Client: Which surface of the target does this minibinder cover?

Consultant: A mostly helical patch on bacterial RuvC, the endodeoxyribonuclease that cuts Holliday junctions. All the structures and binding effects we discuss are computed predictions, not measurements.

Client: The target sequence is: MTIILGIDPGSRVTGYGLIKESDRKIAYIDSGCIRTSNDTELSHKLLQIYDGICELMDHYSPTEVAIEQIFMHNNPNSALKLGHARGVAMVAAASHRAKIFEYSAREIKQSVVGYGAAEKDQVSHMVVELLQLNRAPQKDAADALAIAICHSHMRNGLSKLIGSRGTKRRRMRL

The starting binder is: GLREEGRELVEEALRLLEYIMEHGVKVSPEDLSEFLAARYALHRAIDMDDPELLRAVMREVYAFMRELRRAARRQ

Folding the sequences together gives this model.
Amino acid sequence: MTIILGIDPGSRVTGYGLIKESDRKIAYIDSGCIRTSNDTELSHKLLQIYDGICELMDHYSPTEVAIEQIFMHNNPNSALKLGHARGVAMVAAASHRAKIFEYSAREIKQSVVGYGAAEKDQVSHMVVELLQLNRAPQKDAADALAIAICHSHMRNGLSKLIGSRGTKRRRMRL
Amino acid sequence: GLREEGRELVEEALRLLEYIMEHGVKVSPEDLSEFLAARYALHRAIDMDDPELLRAVMREVYAFMRELRRAARRQ
Repeated sequence: MTIILGIDPGSRVTGYGLIKESDRKIAYIDSGCIRTSNDTELSHKLLQIYDGICELMDHYSPTEVAIEQIFMHNNPNSALKLGHARGVAMVAAASHRAKIFEYSAREIKQSVVGYGAAEKDQVSHMVVELLQLNRAPQKDAADALAIAICHSHMRNGLSKLIGSRGTKRRRMRL
Repeated sequence: GLREEGRELVEEALRLLEYIMEHGVKVSPEDLSEFLAARYALHRAIDMDDPELLRAVMREVYAFMRELRRAARRQ
């Protein structure tokens, strides 16, 4: 049994999603958003993100944390803000000895919807179906759940690749 | 060649997934998740350029698709 925390970093809104994986089955645990104060300095916003993720780590004790990779864009200001939020999330996870895994937006969409150019509402729809949710989560929370699901699919898919080459079953290294 | 066949299977599996979602075909979340994981493994096997591994993964994807199509027909 593995508890996976997915993180969708953002300077104003950071999404989080928690799932449990057991015997290749996934189940919803929790999801939501860490929202930072509008009128505070960047350092205080980052502390709010750090504290929020540490609270999740303390409460749920996830051993694996999946975070979306930064993709280089033509908007450098947005990339920097994303990098700050992402870095803080990684530090919070590492401080609790969780293993950290990174996935591109394309990988996440391929893994959850089936193609890398999927629209955001298609991602949310699949999250609802895969986790048997009664209603769609908030957009950032749904994205964070998708990141966690992607990690689960990566572990299971890589396990099938290794298993098909031999008879021994081993935990795949990512 | 084999990699082209693998890419065609990726597209075929996507069409089956789209059919399942559009028509409300009841598939257990476990089966849906495993199908998506197998498709992801197929993408990776195509990139690794290992023909024996690619054949093995394609075989598993085909088997999963047959099971999903069978389940869809029962509805």

How do they meet?

Consultant: The binder has 75 residues, so any higher number belongs to the target, and I will flag lower-numbered target residues. The binder's second helix supplies most of the interface: Leu32 and Leu36 rest against Leu130, and Ser33 hydrogen-bonds to His153. Its first helix reaches Gly114 and Met126, and its third lies against Leu161.

Client: The first round puts serine in place of the binder's Ala37. What happens?

Consultant: It is predicted to bind more tightly and becomes the running best. Alanine, on the second helix, simply rests on His153. Serine stays small but adds a hydroxyl that bonds to the His153 backbone, a plausible source of the gain. It also touches Asn156.

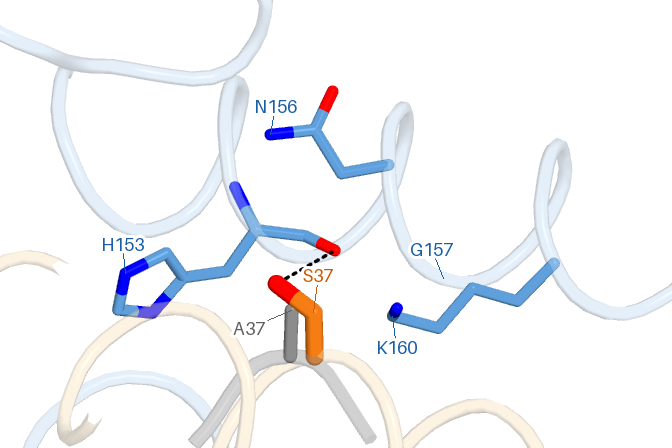
Serine in place of Ala37 near target His153 and Asn156, with the old side chain gray, the new one orange and target residues blue. Dashes in these pictures mark polar contacts in a single prediction; the description keeps to bonds found in a majority of the models.

Client: What about glutamine in place of Glu34, aspartate in place of Ala56 and phenylalanine in place of Glu60?

Consultant: That combination is predicted to bind worse, so it is dropped. Both glutamates lose salt bridges to Lys160. Phe60, on the third helix, finds Leu161, Met172 and Leu174, while Gln34 and Asp56 hardly reach the target. No single mutation can be blamed.

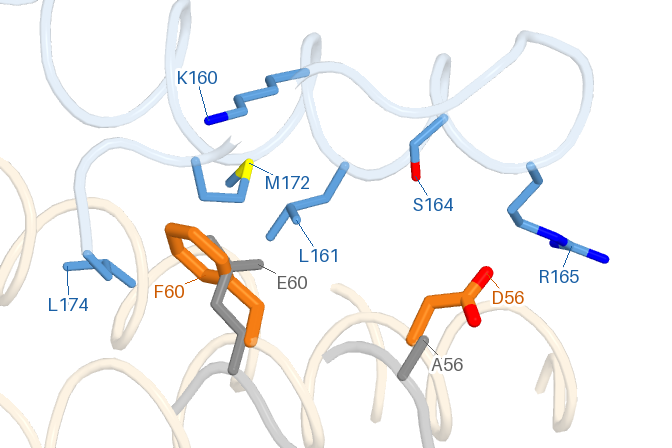
Phenylalanine in place of Glu60 and aspartate in place of Ala56, with target Lys160, Leu161 and Arg165.

Client: And glutamine in place of Glu18, glutamine in place of Glu30 and phenylalanine in place of Tyr40?

Consultant: Predicted binding is about the same, and none is kept. Tyr40 lies on Met154, Gly157 and Leu158; without its hydroxyl, the ring sits against Ser111, Cys150, His153 and Met154. Both glutamines keep their predecessors' contacts.

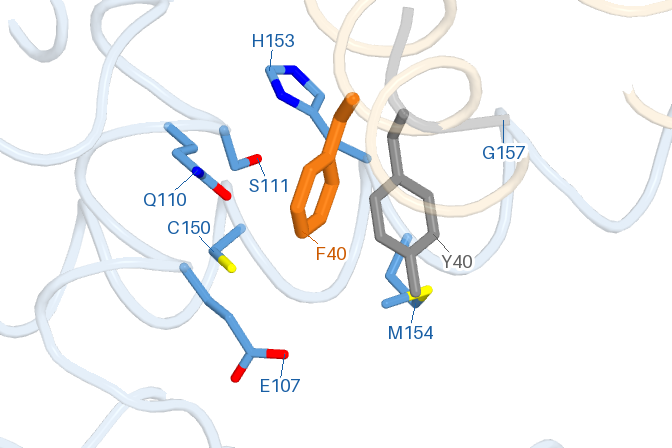
Phenylalanine in place of Tyr40, with target Ser111, Cys150, His153 and Met154.

Client: How does arginine in place of Ser33 fare?

Consultant: It is predicted to bind far more weakly. Serine hydrogen-bonds to His153, whereas the arginine variant has no reliable placement on the target. Its size may be the trouble, but there are no new contacts to confirm that.

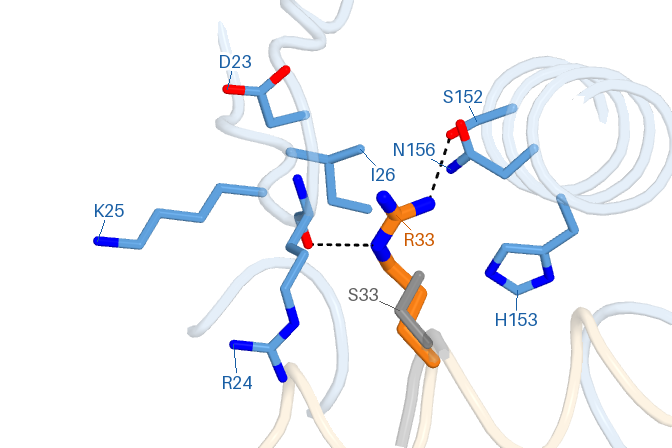
Arginine in place of Ser33, with target Ile26, Ser152 and His153.

Client: What does glutamine in place of Glu30 do alone?

Consultant: It leaves predicted binding essentially unchanged, so the running best stands. Either side chain leans on the target's Lys25, suggesting that this contact does not need a negative charge.

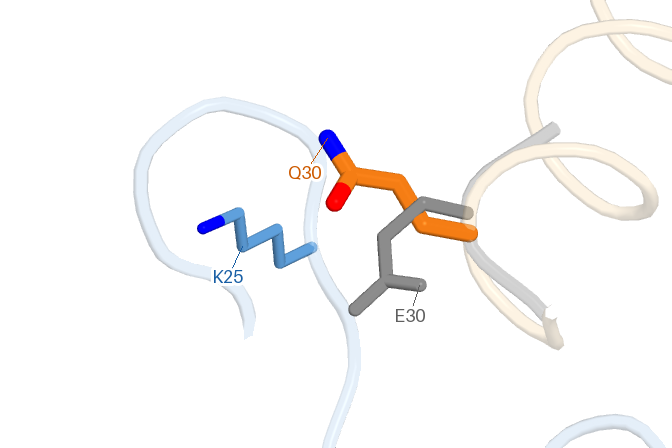
Glutamine in place of Glu30 beside target Lys25.

Client: Suppose we combine glutamine in place of Glu18, phenylalanine in place of Tyr40 and tyrosine in place of His43?

Consultant: This design is predicted to bind better, and all three mutations carry forward. The binder shifts on the target. Phe40 settles among Glu107, Ser111, Cys150, His153 and Met154. Tyr43 still lies on Gln110 but trades histidine's hydrogen bond there for one to Arg106, while the binder's Arg39 picks up a bond to Gln110. Gln18 has no lasting contact. Since the other two mutations appear in a neutral round, Tyr43 may matter, but it is never tested alone.

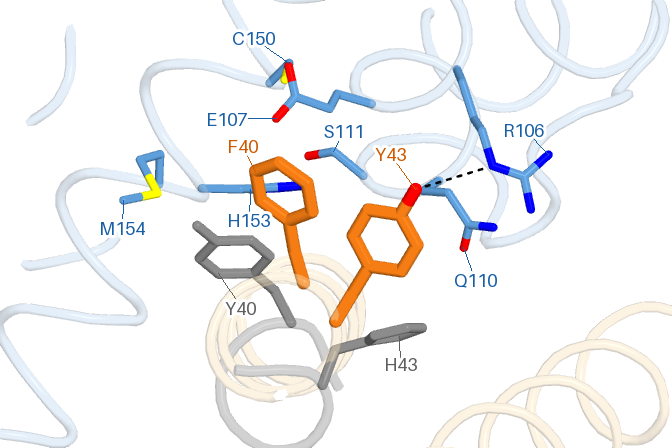
Phenylalanine in place of Tyr40 and tyrosine in place of His43, with target Arg106, Gln110 and Met154.

Client: Next is alanine in place of Glu34.

Consultant: The result is predicted to bind more tightly and is the new running best. Glutamate forms a salt bridge with the target's Arg24, and alanine makes no persistent contact, so the contacts do not explain the gain. In general, exposed salt bridges can be worth little, because water competes for both charges.

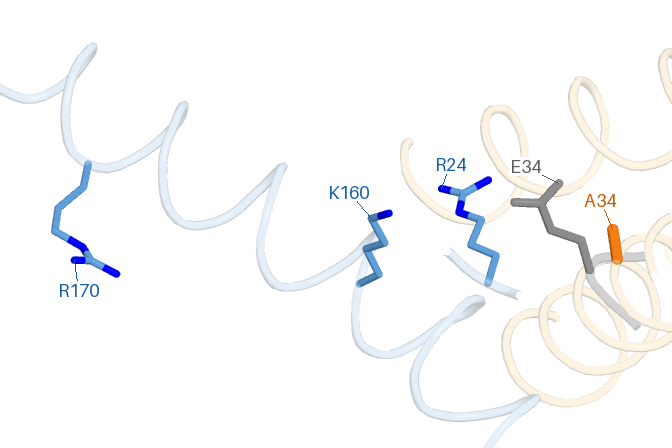
Alanine in place of Glu34, with target Arg24, Lys160 and Arg170.

Client: On this background, what about arginine in place of Ser33?

Consultant: Again the design is predicted to bind far worse. This time arginine forms a salt bridge with target Glu21 and hydrogen bonds to Ser152 and the backbone of target Arg24. Yet serine's bond to His153 is gone. Extra contacts apparently cannot make up for putting a long side chain where a short one fits.

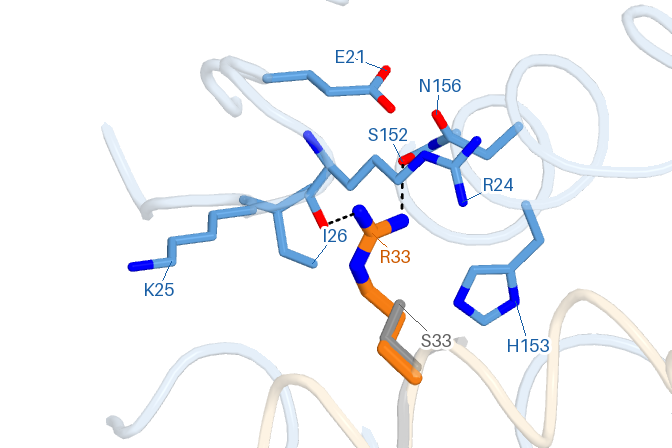
Arginine in place of Ser33, with target Glu21, Arg24, Ser152 and His153.

Client: And isoleucine in place of Ala41?

Consultant: That mutation is predicted to make it bind much more weakly. Alanine, on the second helix, sits against Gly157 and Leu158. Isoleucine also reaches Met154 and Leu161, but the binder's Arg44 and Met48 lose touch with Leu158. The branched side chain probably props the helices apart.

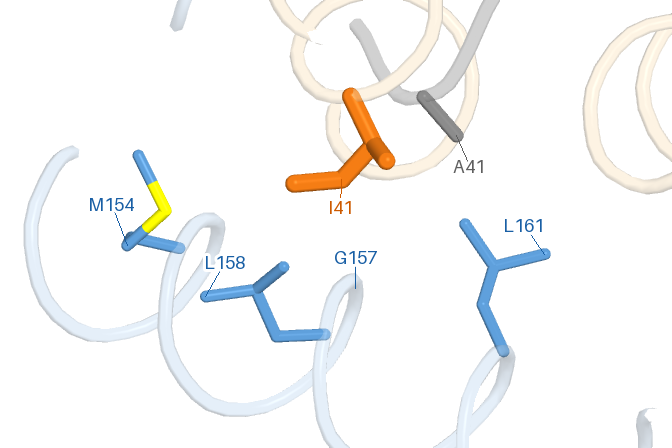
Isoleucine in place of Ala41, with target Met154, Gly157, Leu158 and Leu161.

Client: What comes of phenylalanine in place of Leu14, glutamine in place of Ser33 and threonine in place of Ser37?

Consultant: Together they give a design predicted to bind much worse. Phe14 adds contact with Tyr115, and Gln33 bonds to Ser152 and His153. Thr37, however, lacks the bonds that serine now makes to the backbone of His153 and Gly157. That loss is a reasonable suspect, though this round cannot separate the mutations.

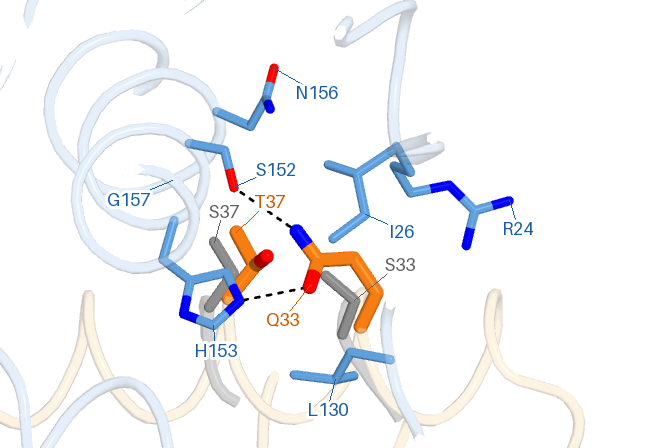
Glutamine in place of Ser33 and threonine in place of Ser37, with target Ser152, His153 and Gly157.

Client: How about phenylalanine in place of Leu53?

Consultant: It is predicted to bind more weakly, so leucine stays. From the third helix, leucine nestles against Leu158, Ile162 and Arg165, while phenylalanine reaches only Leu161. Both are hydrophobic, so shape seems to be what counts.

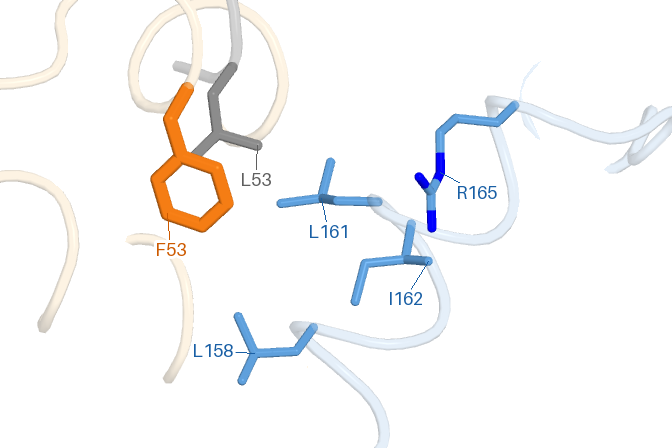
Phenylalanine in place of Leu53, with target Leu158, Leu161, Ile162 and Arg165.

Client: And leucine in place of Arg44?

Consultant: This one is predicted to bind better and takes over as the running best. Arginine's salt bridge with Glu107 disappears, but leucine keeps the contacts with Met154 and Leu158. Those nonpolar neighbours probably suit a hydrocarbon side chain more than a charged one.

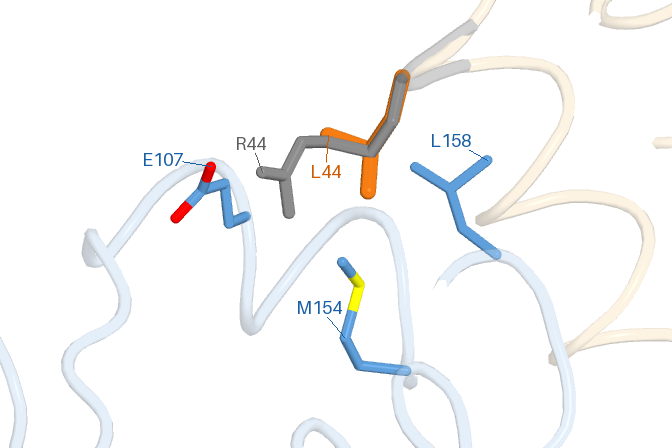
Leucine in place of Arg44, with target Glu107, Met154 and Leu158.

Client: What happens with aspartate in place of Ser37?

Consultant: The variant is predicted to bind far more weakly. Serine's bonds to the His153 and Gly157 backbone give way to bonds with Ser159 and the Leu158 backbone, and the binder's Leu36 and Phe40 lose some packing. Burying a charge so close to the target helix is likely costly.

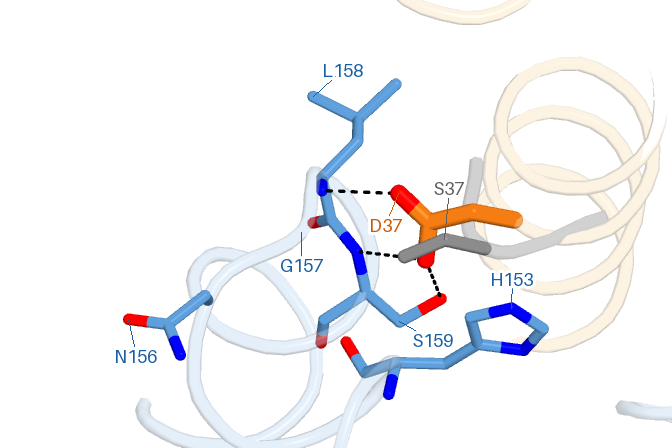
Aspartate in place of Ser37, with target His153, Gly157, Leu158 and Ser159.

Client: Then valine in place of Pro29, tyrosine in place of Ser37 and tyrosine in place of Asp50?

Consultant: That design is predicted to bind far worse. The original residues provide Pro29's contact with Gln132, Ser37's hydrogen bonds and Asp50's salt bridge to Arg165. No dependable arrangement emerges for the variant. A bulky ring at position 37 could be responsible, but so could the other mutations.

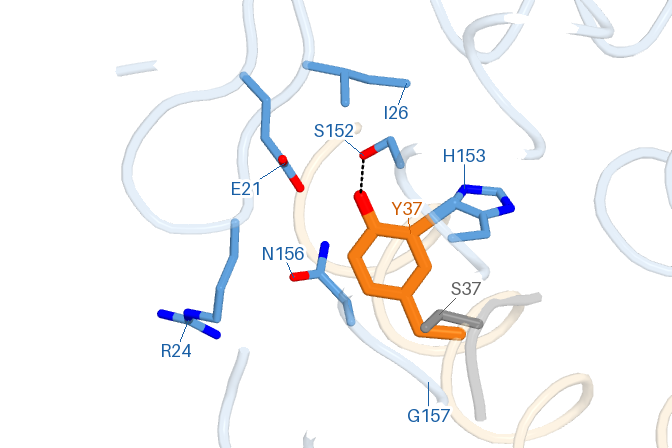
Tyrosine in place of Ser37, with target His153, Asn156 and Gly157.

Client: What about glutamine in place of Phe40?

Consultant: It is predicted to bind much more weakly. The ring spans Glu107, Gln110, Ser111, Cys150 and Met154, whereas glutamine retains only Met154. The binder shifts, and Ser37 loses its bonds to the target backbone, suggesting that the ring helps anchor the second helix.

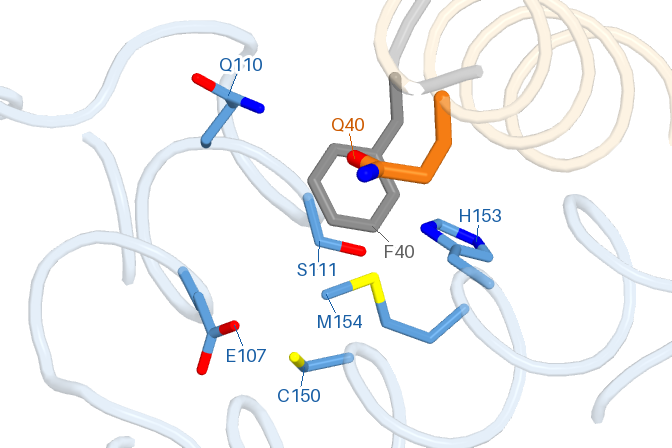
Glutamine in place of Phe40, with target Gln110, Ser111, Cys150 and Met154.

Client: And glutamine in place of Val57?

Consultant: With that mutation, the design is predicted to bind much worse. Both side chains touch Leu161, but the binder's Ala41 and Leu44 come away from Leu158. A longer, polar residue presumably disturbs this hydrophobic cluster.

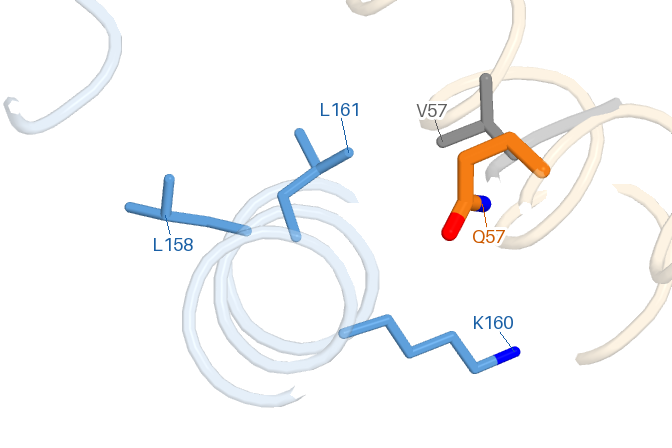
Glutamine in place of Val57, with target Leu158, Lys160 and Leu161.

Client: Which design is best overall?

Consultant: The one carrying Gln18, Ala34, Ser37, Phe40, Tyr43 and Leu44, which is predicted to bind far more tightly than the start, with a confidently modelled interface. Its sequence is: GLREEGRELVEEALRLLQYIMEHGVKVSPEDLSAFLSARFALYLAIDMDDPELLRAVMREVYAFMRELRRAARRQ

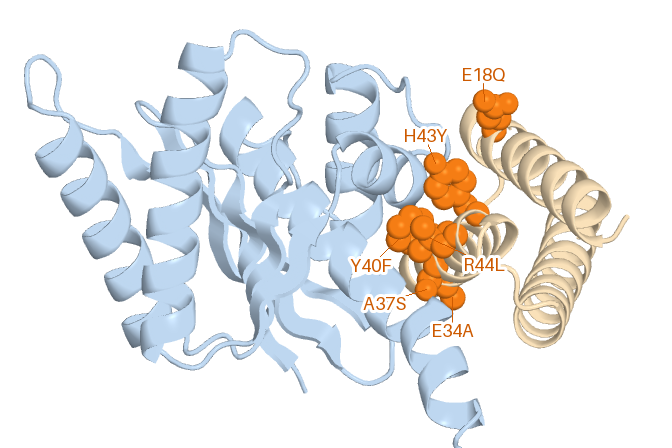
The whole final complex, with the target pale blue, the binder pale orange and side chains that differ from the start as orange spheres.

Client: So what does this target want from a binder?

Consultant: The predictions favor a helix with small side chains facing the target from His153 to Leu158: hydrogen-bonding serines at binder positions 33 and 37, and alanine at 41. They favor an aromatic ring at 40, bridging the target helices, possibly helped by tyrosine at 43. Around Met154, Leu158 and Leu161, they prefer aliphatic residues: leucine at 44 and 53, and valine at 57. The binder's Leu32, Leu36 and Arg39 also carry the interface, though no round tests them.

They disfavor arginine at 33, aspartate and perhaps larger residues at 37, extra bulk at 41 or 53, and polar glutamine at 40 or 57. Charges at 30, 34 and 44 appear dispensable, so on this surface a close fit looks more valuable than added salt bridges.